# Tuning a nanobody against a HicA toxin

An isoleucine on a β-strand sits at the heart of this site, with a leucine-bearing loop and a polar helix nearby. The target is a HicA family addiction module toxin from unclassified Candidatus Rokubacteria.

Target sequence: MTPRVPALKPQKVIRTFQNAGYILDHIEGSHYFFTHLRNPAIHFSVPHHSGEMKRSTLAKILKRAKLTLEEFLRHDP

Starting nanobody: EVQLVESGGGLVRAGGSLRLSCAASLRTSSLSDYVMGWFRQDPGKEREFVAAIAWSRGLTSYPDSVKGRFTISKDNARNAVYLQMNNLKPEDTAVYYCAVVVTDRLTREKYSYWGQGTQVTVSS

Predicted structure:
């Protein structure tokens, strides 16, 4: 059974990545850019637009972060 | 090539404070950007993220477990970061590692470097 993806606002997505050890590198426009100290080849951005993030957008970000949805949700505050 | 020198660990009672320091020796002009920070590790576990600062913009990152208690800051003149740890708890006991990610200006590749670690022990 696949875990149901909660509806997530960008602020919560950003907080969850920080809990998972991803580092806010810079902010450009509406995008928050992350890197990872243990795997510096990882870099991606999280769009901070009003409203909830689409599931498809989160899935693309998680692929770039090399993080599964299950792993991500474990760091959800 | 980057060398990291950590200091400031020790034994402290629960509720107490410690300040860790980490100085980076940056030996090449081809390194232009970096993020410095701290991880900690209990025996037999993976390293846990504690705090980081992106150098150019001063943006800080913390997990919920330390937010409000720990503060990272930087000193541009010394290429150093400091971790002020307040209201320490027994669960903060760990080896604390300084780390840096640098960007090679020419290749645009990123490299990570780690210190040897400093022990922090919080007694109840």
């Amino acid at each position: 059974m696949t875990p149901r993806v909660p509806a997530l606002k960008p602020q919560k997505v950003i907080r969850t990545f920080q809990n998972a050890g991803y580092i806010l590198d810079h902010i450009e426009g509406s995008h928050y850019f992350f890197t990872h100290l243990r795997n510096p080849a990882i870099h991606f951005s999280v769009p901070h637009h009003s409203g909830e993030m689409k599931r498809s957008t989160l899935a693309k970000i998680l692929k770039r972060a090399k993080l599964t949805l299950e792993e991500f949700l474990r760091h959800d505050p | 090539e980057v060398q990291l020198v950590e200091s400031g660990g020790g034994l402290v009672r629960a509720g107490g404070s410690l300040r860790l320091s980490c100085a980076a020796s940056l030996r090449t002009s081809s390194l232009s950007d970096y993020v410095m920070g701290w991880f900690r590790q209990d025996p037999g576990k993976e390293r846990e993220f504690v705090a980081a600062i992106a150098w150019s913009r001063g943006l800080t990152s913390y997990p919920d477990s330390v937010k409000g208690r720990f503060t990272i800051s930087k000193d541009n003149a010394r290429n150093a970061v400091y971790l002020q740890m307040n209201n320490l708890k027994p669960e903060d006991t760990a080896v604390y590692y300084c780390a840096v990610v640098v960007t090679d200006r020419l290749t645009r590749e990123k490299y990570s470097y780690w210190g040897q670690g400093t022990q922090v022990t919080v007694s109840s």

All structures and outcomes here are computed predictions, untested by experiment. Numbering is sequential along each chain, not by an antibody scheme.

Initially, the binder's Val35, Phe49, Ala52 and Ser61 surround target Ile23. Its Phe39, Val101 and Trp114 meet the target loop carrying Leu37, Arg38 and Pro40, while its Asp64 reaches the helix. Every substitution below is in the binder.

## p.Ala52His/p.Arg57Gln

In CDR2, Ala52 rests on target Ile23, and Arg57 grazes target His26 and Ile27. What do histidine and glutamine do here?

Prediction: Binding is predicted to weaken, and the mutant cannot be placed reliably. Histidine may crowd Ile23, though either substitution could be responsible.

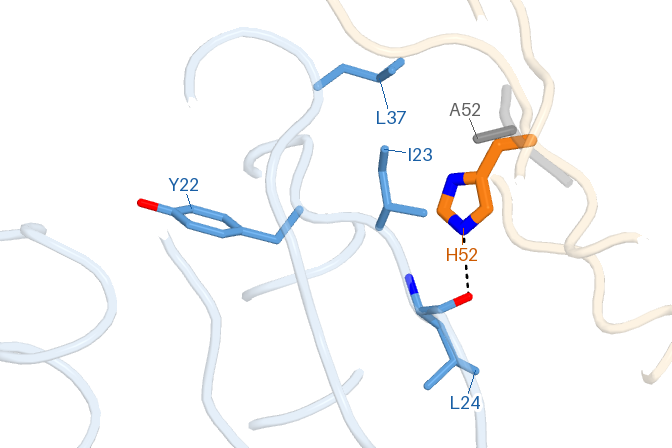
p.Ala52His near target Ile23 and Leu24, with the old side chain gray, the new one orange and target residues blue. The close-ups each come from a single predicted structure, whose polar contacts are dashed; a bond that most other predictions lack is treated as absent in the text.

## p.Ser61Met

Ser61 in CDR2 touches target Ile23 and hydrogen-bonds to the backbone of target Leu24. How does methionine compare?

Prediction: This is a predicted loss, with no dependable binding orientation. Methionine is longer and lacks a hydroxyl, so it probably forfeits that bond.

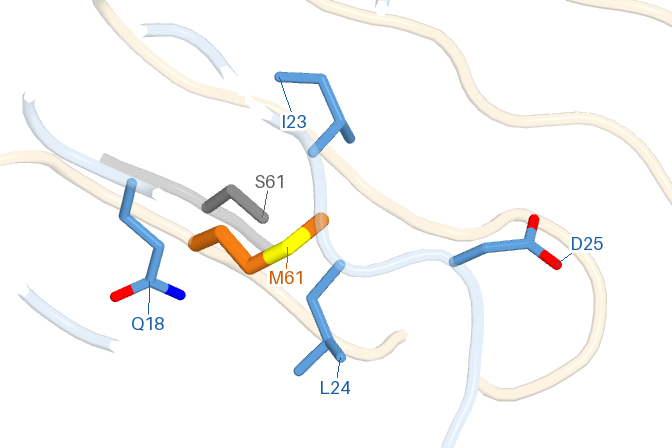
p.Ser61Met beside target Gln18, Ile23 and Leu24.

## p.Val101Leu

Val101 in CDR3 lies against target Leu37 and Pro40. What if it becomes leucine?

Prediction: The substitution is predicted to strengthen binding, making this mutant the running best. Leu101 contacts target Thr35 and Pro40, suggesting that a little more nonpolar reach suits this surface.

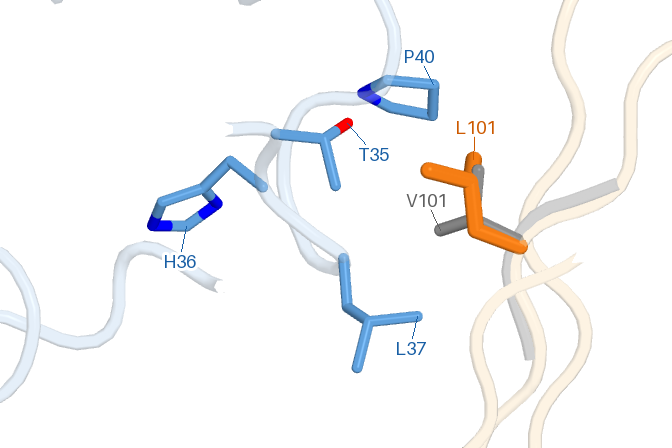
p.Val101Leu with target Thr35, Leu37 and Pro40.

## p.Leu59His/p.Leu101Trp

Leu59 in CDR2 leans on target Leu24 and His26, while Leu101 meets target Thr35 and Pro40. How do histidine and tryptophan fare?

Prediction: A large loss is predicted, and the complex is uncertain. Rigid rings may fit these surfaces less well than leucine.

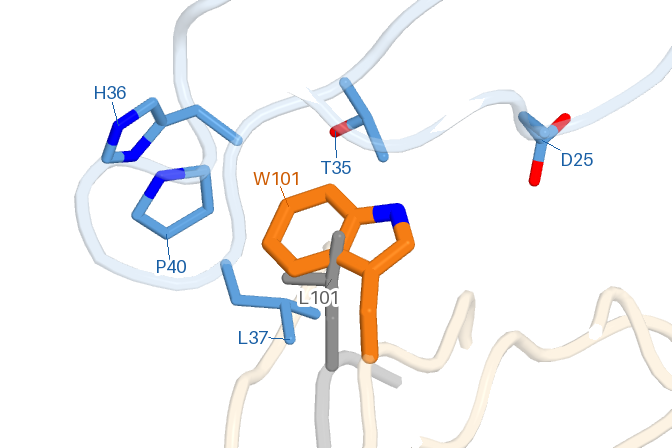
p.Leu101Trp near target Thr35, Leu37 and Pro40.

## p.Lys110Ile/p.Ser112Trp

In CDR3, Lys110 touches target Pro40, and Ser112 now hydrogen-bonds to the backbone of target Leu37. What follows from isoleucine and tryptophan?

Prediction: The pair is predicted to weaken binding sharply, leaving no trustworthy arrangement. Tryptophan's bulk could disrupt the backbone bond, but losing lysine may also matter.

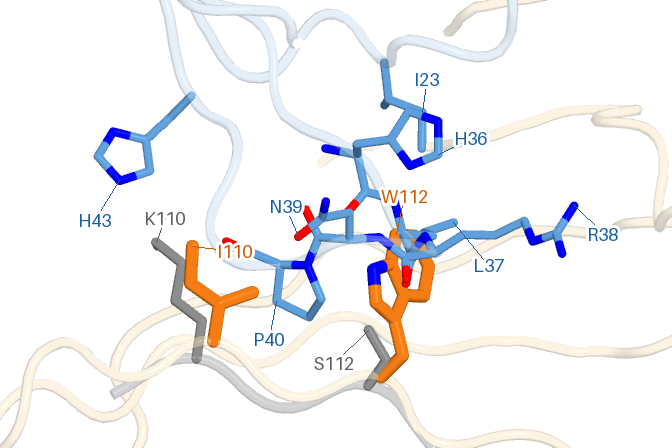
p.Lys110Ile/p.Ser112Trp overlaid on the earlier design's pose, by target Leu37, Arg38 and Pro40.

## p.Thr60Asn/p.Val100Lys

Thr60 in CDR2 brushes target Gln18, and Val100 in CDR3 just reaches target Leu37. What happens with asparagine and lysine?

Prediction: The result is a predicted loss. Asn60 has no consistent target contact, and Lys100 still only skims Leu37. These marginal contacts do not explain the decline.

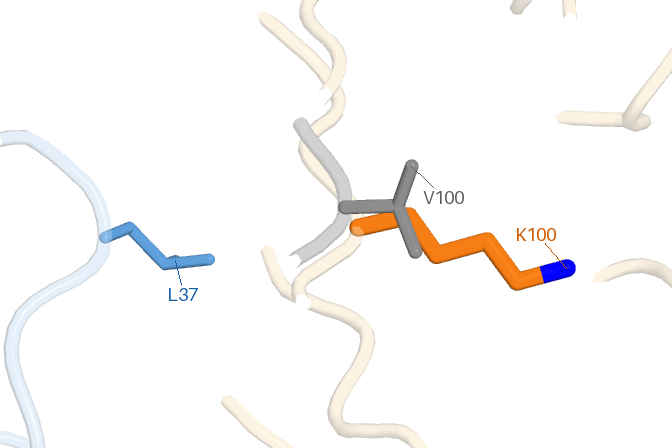
p.Val100Lys beside target Leu37.

## p.Leu59Glu

What does a negative charge do in place of Leu59, which sits against target Leu24 and His26?

Prediction: Predicted binding is essentially unchanged, so the running best keeps leucine. Glu59 contacts target Leu24 and Ile27, and binder Asp64 gains packing against target Arg15. Glutamate's methylene groups may partly stand in for leucine.

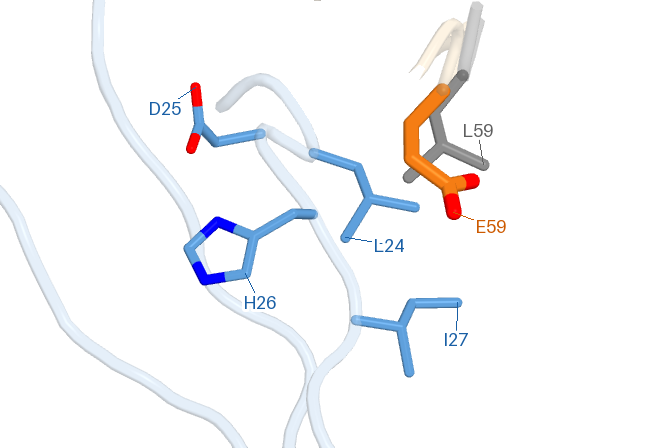
p.Leu59Glu with target Leu24, His26 and Ile27.

## p.Val35Met/p.Leu101Trp

Val35 in CDR1 touches target Ile23, and Leu101 covers target Thr35 and Pro40. What if they grow to methionine and tryptophan?

Prediction: Modelled binding weakens greatly, with no clear docking position. Both mutants containing Trp101 fare badly, hinting at a size limit, although neither isolates it.

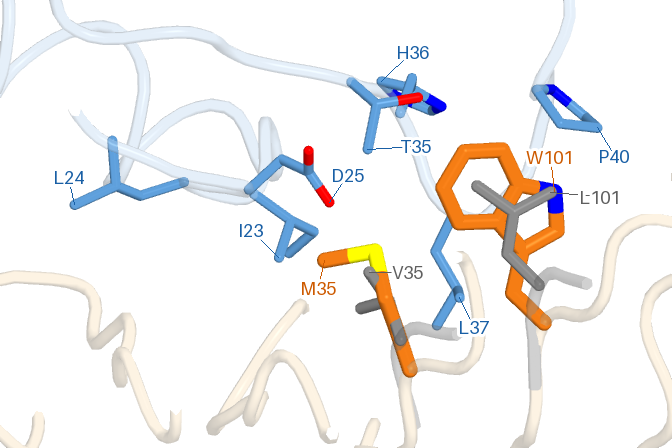
p.Val35Met/p.Leu101Trp among target Ile23, Thr35 and Pro40.

## p.Ala52Thr/p.Leu101Ile

Ala52 abuts target Ile23, while Leu101 reaches target Thr35 and Pro40. How do threonine and isoleucine compare?

Prediction: They bring a large predicted loss, and the new contacts cannot be assigned. Both branch next to the backbone, which might spoil the fit at either position.

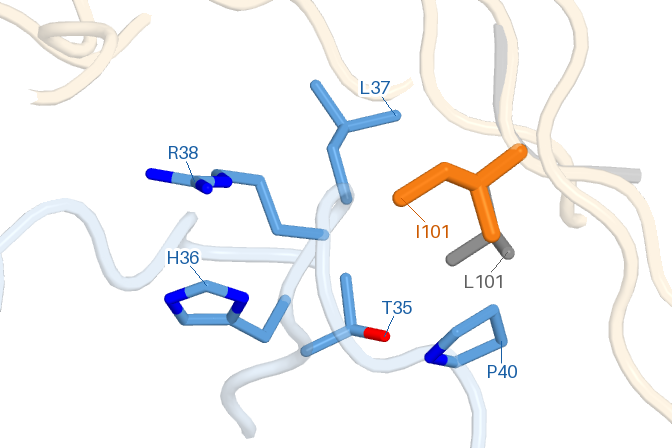
p.Leu101Ile superimposed on the earlier design's pose, near target Thr35, Leu37 and Pro40.

## p.Ser61Lys

In the running best, Ser61 hydrogen-bonds to the target's Gln18 and Leu24 backbone and touches its Ile23. What does lysine do?

Prediction: It is predicted to weaken binding severely, and no reliable complex emerges. As with methionine, a long side chain seems unable to replace serine's close polar contacts.

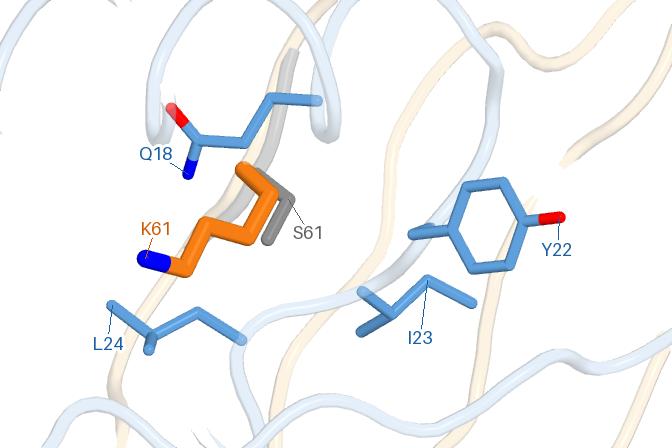
p.Ser61Lys laid onto the earlier design's pose, with target Gln18, Ile23 and Leu24.

## p.Leu59Ser/p.Ala99Val

Leu59 contacts target Leu24 and His26, and Ala99 in CDR3 contacts target Leu37. What if the first shrinks to serine and the second grows to valine?

Prediction: The predicted loss is large, and the binder's placement is doubtful. Serine may give up useful packing, valine may crowd Leu37, or both.

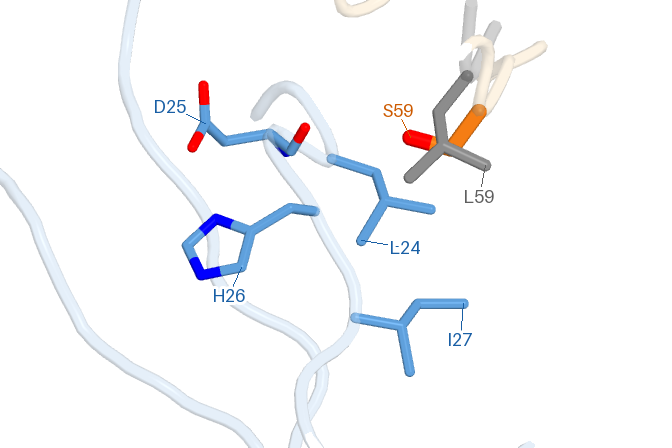
p.Leu59Ser near target Leu24, His26 and Ile27.

## p.Arg57Gln/p.Ser61Tyr

Arg57 now rests on target His26, while Ser61 engages target Gln18, Ile23 and Leu24. How do glutamine and tyrosine fare?

Prediction: Binding is expected to weaken markedly, with the interface unresolved. Tyrosine is the likelier cause, since larger residues at position 61 also lose ground on their own.

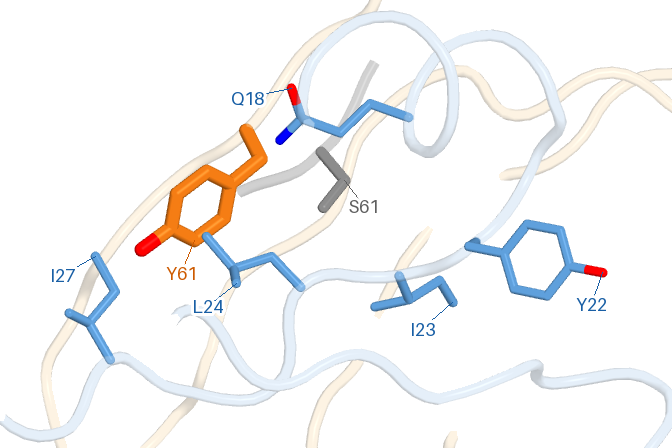
p.Ser61Tyr beside target Gln18, Ile23 and Leu24.

## p.Gly37Pro

The binder's Gly37, in CDR1, makes only glancing contact with the target's Leu37. What is the effect of proline?

Prediction: A large predicted loss follows, without a credible binding mode. Proline restricts the backbone and removes its amide hydrogen, so it may distort the nanobody itself.

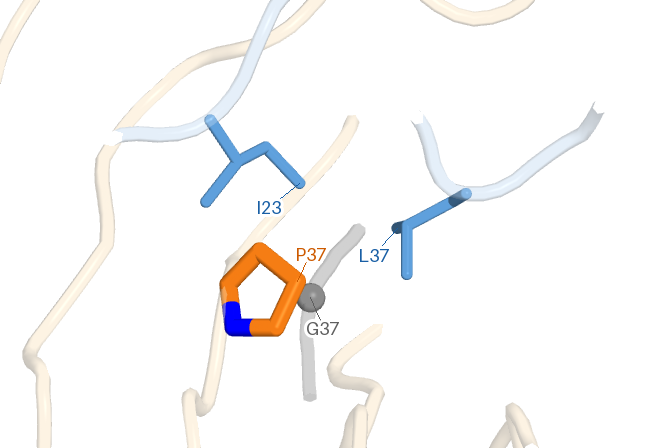
p.Gly37Pro with target Ile23 and Leu37.

## p.Arg57Gly/p.Ser112Tyr

Arg57 lies against target His26, and Ser112 bonds to the backbone of target Leu37. What happens with glycine and tyrosine?

Prediction: Together they are predicted to weaken binding greatly, leaving the geometry uncertain. Like tryptophan, tyrosine may be too bulky for position 112, though neither is tested alone.

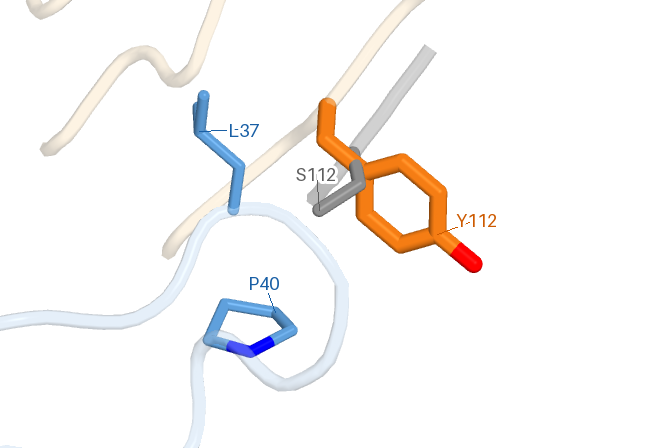
p.Ser112Tyr near target Leu37 and Pro40.

## p.Ser112Thr

Ser112 offers its hydroxyl to the backbone of target Leu37. What does threonine's extra methyl group do?

Prediction: It gives a predicted gain and joins Leu101 in the running best. Thr112 keeps the hydrogen bond and also nestles against Leu37, which probably explains the advantage.

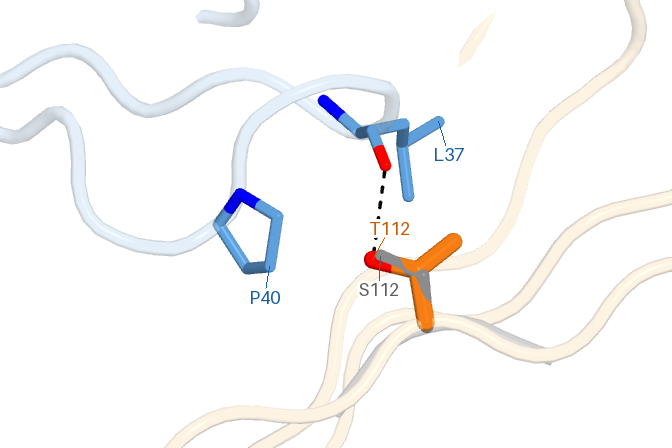
p.Ser112Thr beside target Leu37 and Pro40.

## p.Tyr34Arg/p.Val35Ile

In CDR1, Tyr34 has no lasting target contact, and Val35 touches target Ile23. How do arginine and isoleucine compare?

Prediction: Binding is predicted to strengthen, and both carry forward. Ile35 spans target Ile23 and Asp25, while Arg34 makes no regular contact. Binder Asp64 adds packing against target Arg15, and binder Arg57 eases off target His26. Isoleucine's wider coverage may help, but the credit cannot be divided.

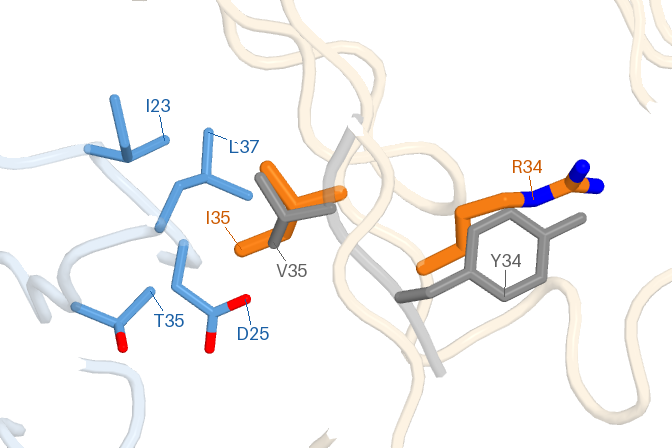
p.Tyr34Arg/p.Val35Ile with target Ile23, Asp25 and Leu37.

## p.Leu59Phe/p.Thr112Ile

Leu59 now covers target Leu24, His26 and Ile27, while Thr112 touches and hydrogen-bonds to target Leu37. What if they become phenylalanine and isoleucine?

Prediction: The mutant shows a large predicted loss. Phe59 keeps the same neighbours, and Ile112 still touches Leu37 but loses the bond. The missing hydroxyl is a plausible cause, though phenylalanine may contribute.

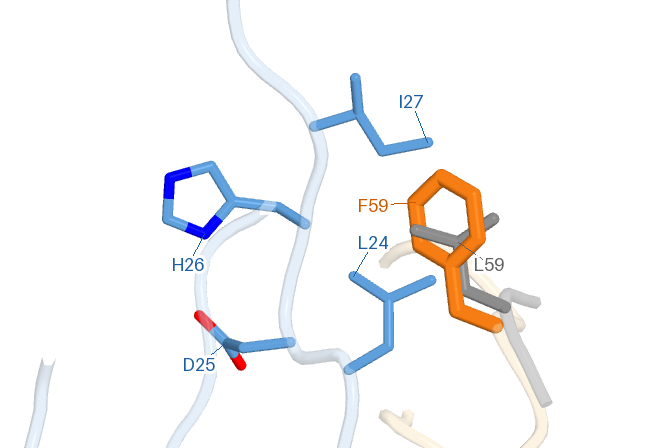
p.Leu59Phe near target Leu24, His26 and Ile27.

## p.Ser30Asn/p.Arg57Gly

Ser30 in CDR1 makes no persistent target contact, and Arg57 only brushes target His26 and Ile27. What do asparagine and glycine do?

Prediction: The pair is predicted to strengthen binding and enters the running best. Neither new residue steadily touches the target, so their contacts leave the gain unexplained.

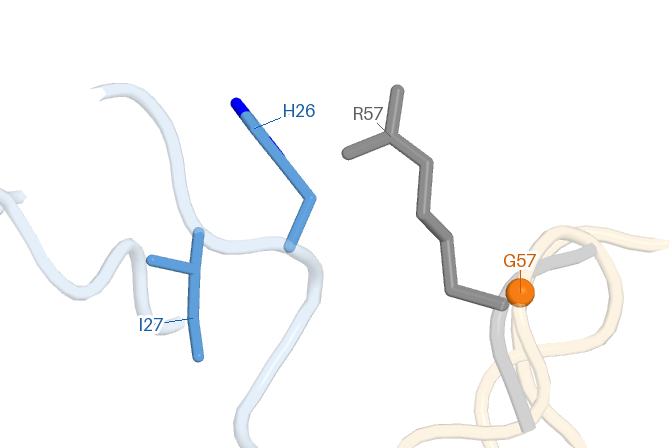
p.Arg57Gly beside target His26 and Ile27.

## What does this target want from a binder?

The overall best design is p.Ser30Asn/p.Tyr34Arg/p.Val35Ile/p.Arg57Gly/p.Val101Leu/p.Ser112Thr. It shows a large predicted gain over the start, with moderate confidence in its modelled interface.

Final sequence: EVQLVESGGGLVRAGGSLRLSCAASLRTSNLSDRIMGWFRQDPGKEREFVAAIAWSGGLTSYPDSVKGRFTISKDNARNAVYLQMNNLKPEDTAVYYCAVLVTDRLTREKYTYWGQGTQVTVSS

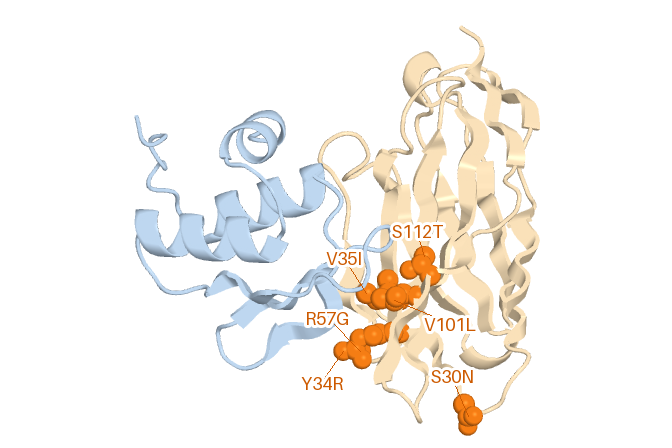
The whole final complex, with the target pale blue, the binder pale orange and side chains that differ from the start as orange spheres.

The predictions favor nonpolar cover around target Ile23, supplied by binder Ile35, Phe49 and Ala52. The target's Leu37, Arg38 and Pro40 loop is met by binder Phe39, Leu101 and Trp114. Binder Leu59 covers target Leu24, His26 and Ile27, although glutamate does about as well there.

Around this core, they favor short hydroxyl side chains that bond to the target's backbone: binder Ser61 to Leu24, and binder Thr112 to Leu37. Binder Asp64 forms a salt bridge with target Arg15 and hydrogen-bonds to target Asn19. In the final model, binder Arg34 also forms a salt bridge with target Asp25, though neither charge pair is tested alone.

The predictions disfavor long side chains at binder position 61 and proline at 37. Less certainly, because the evidence comes from paired substitutions, they argue against enlarging Ala52, placing aromatic rings at 101 or 112, and removing the hydroxyl at 112.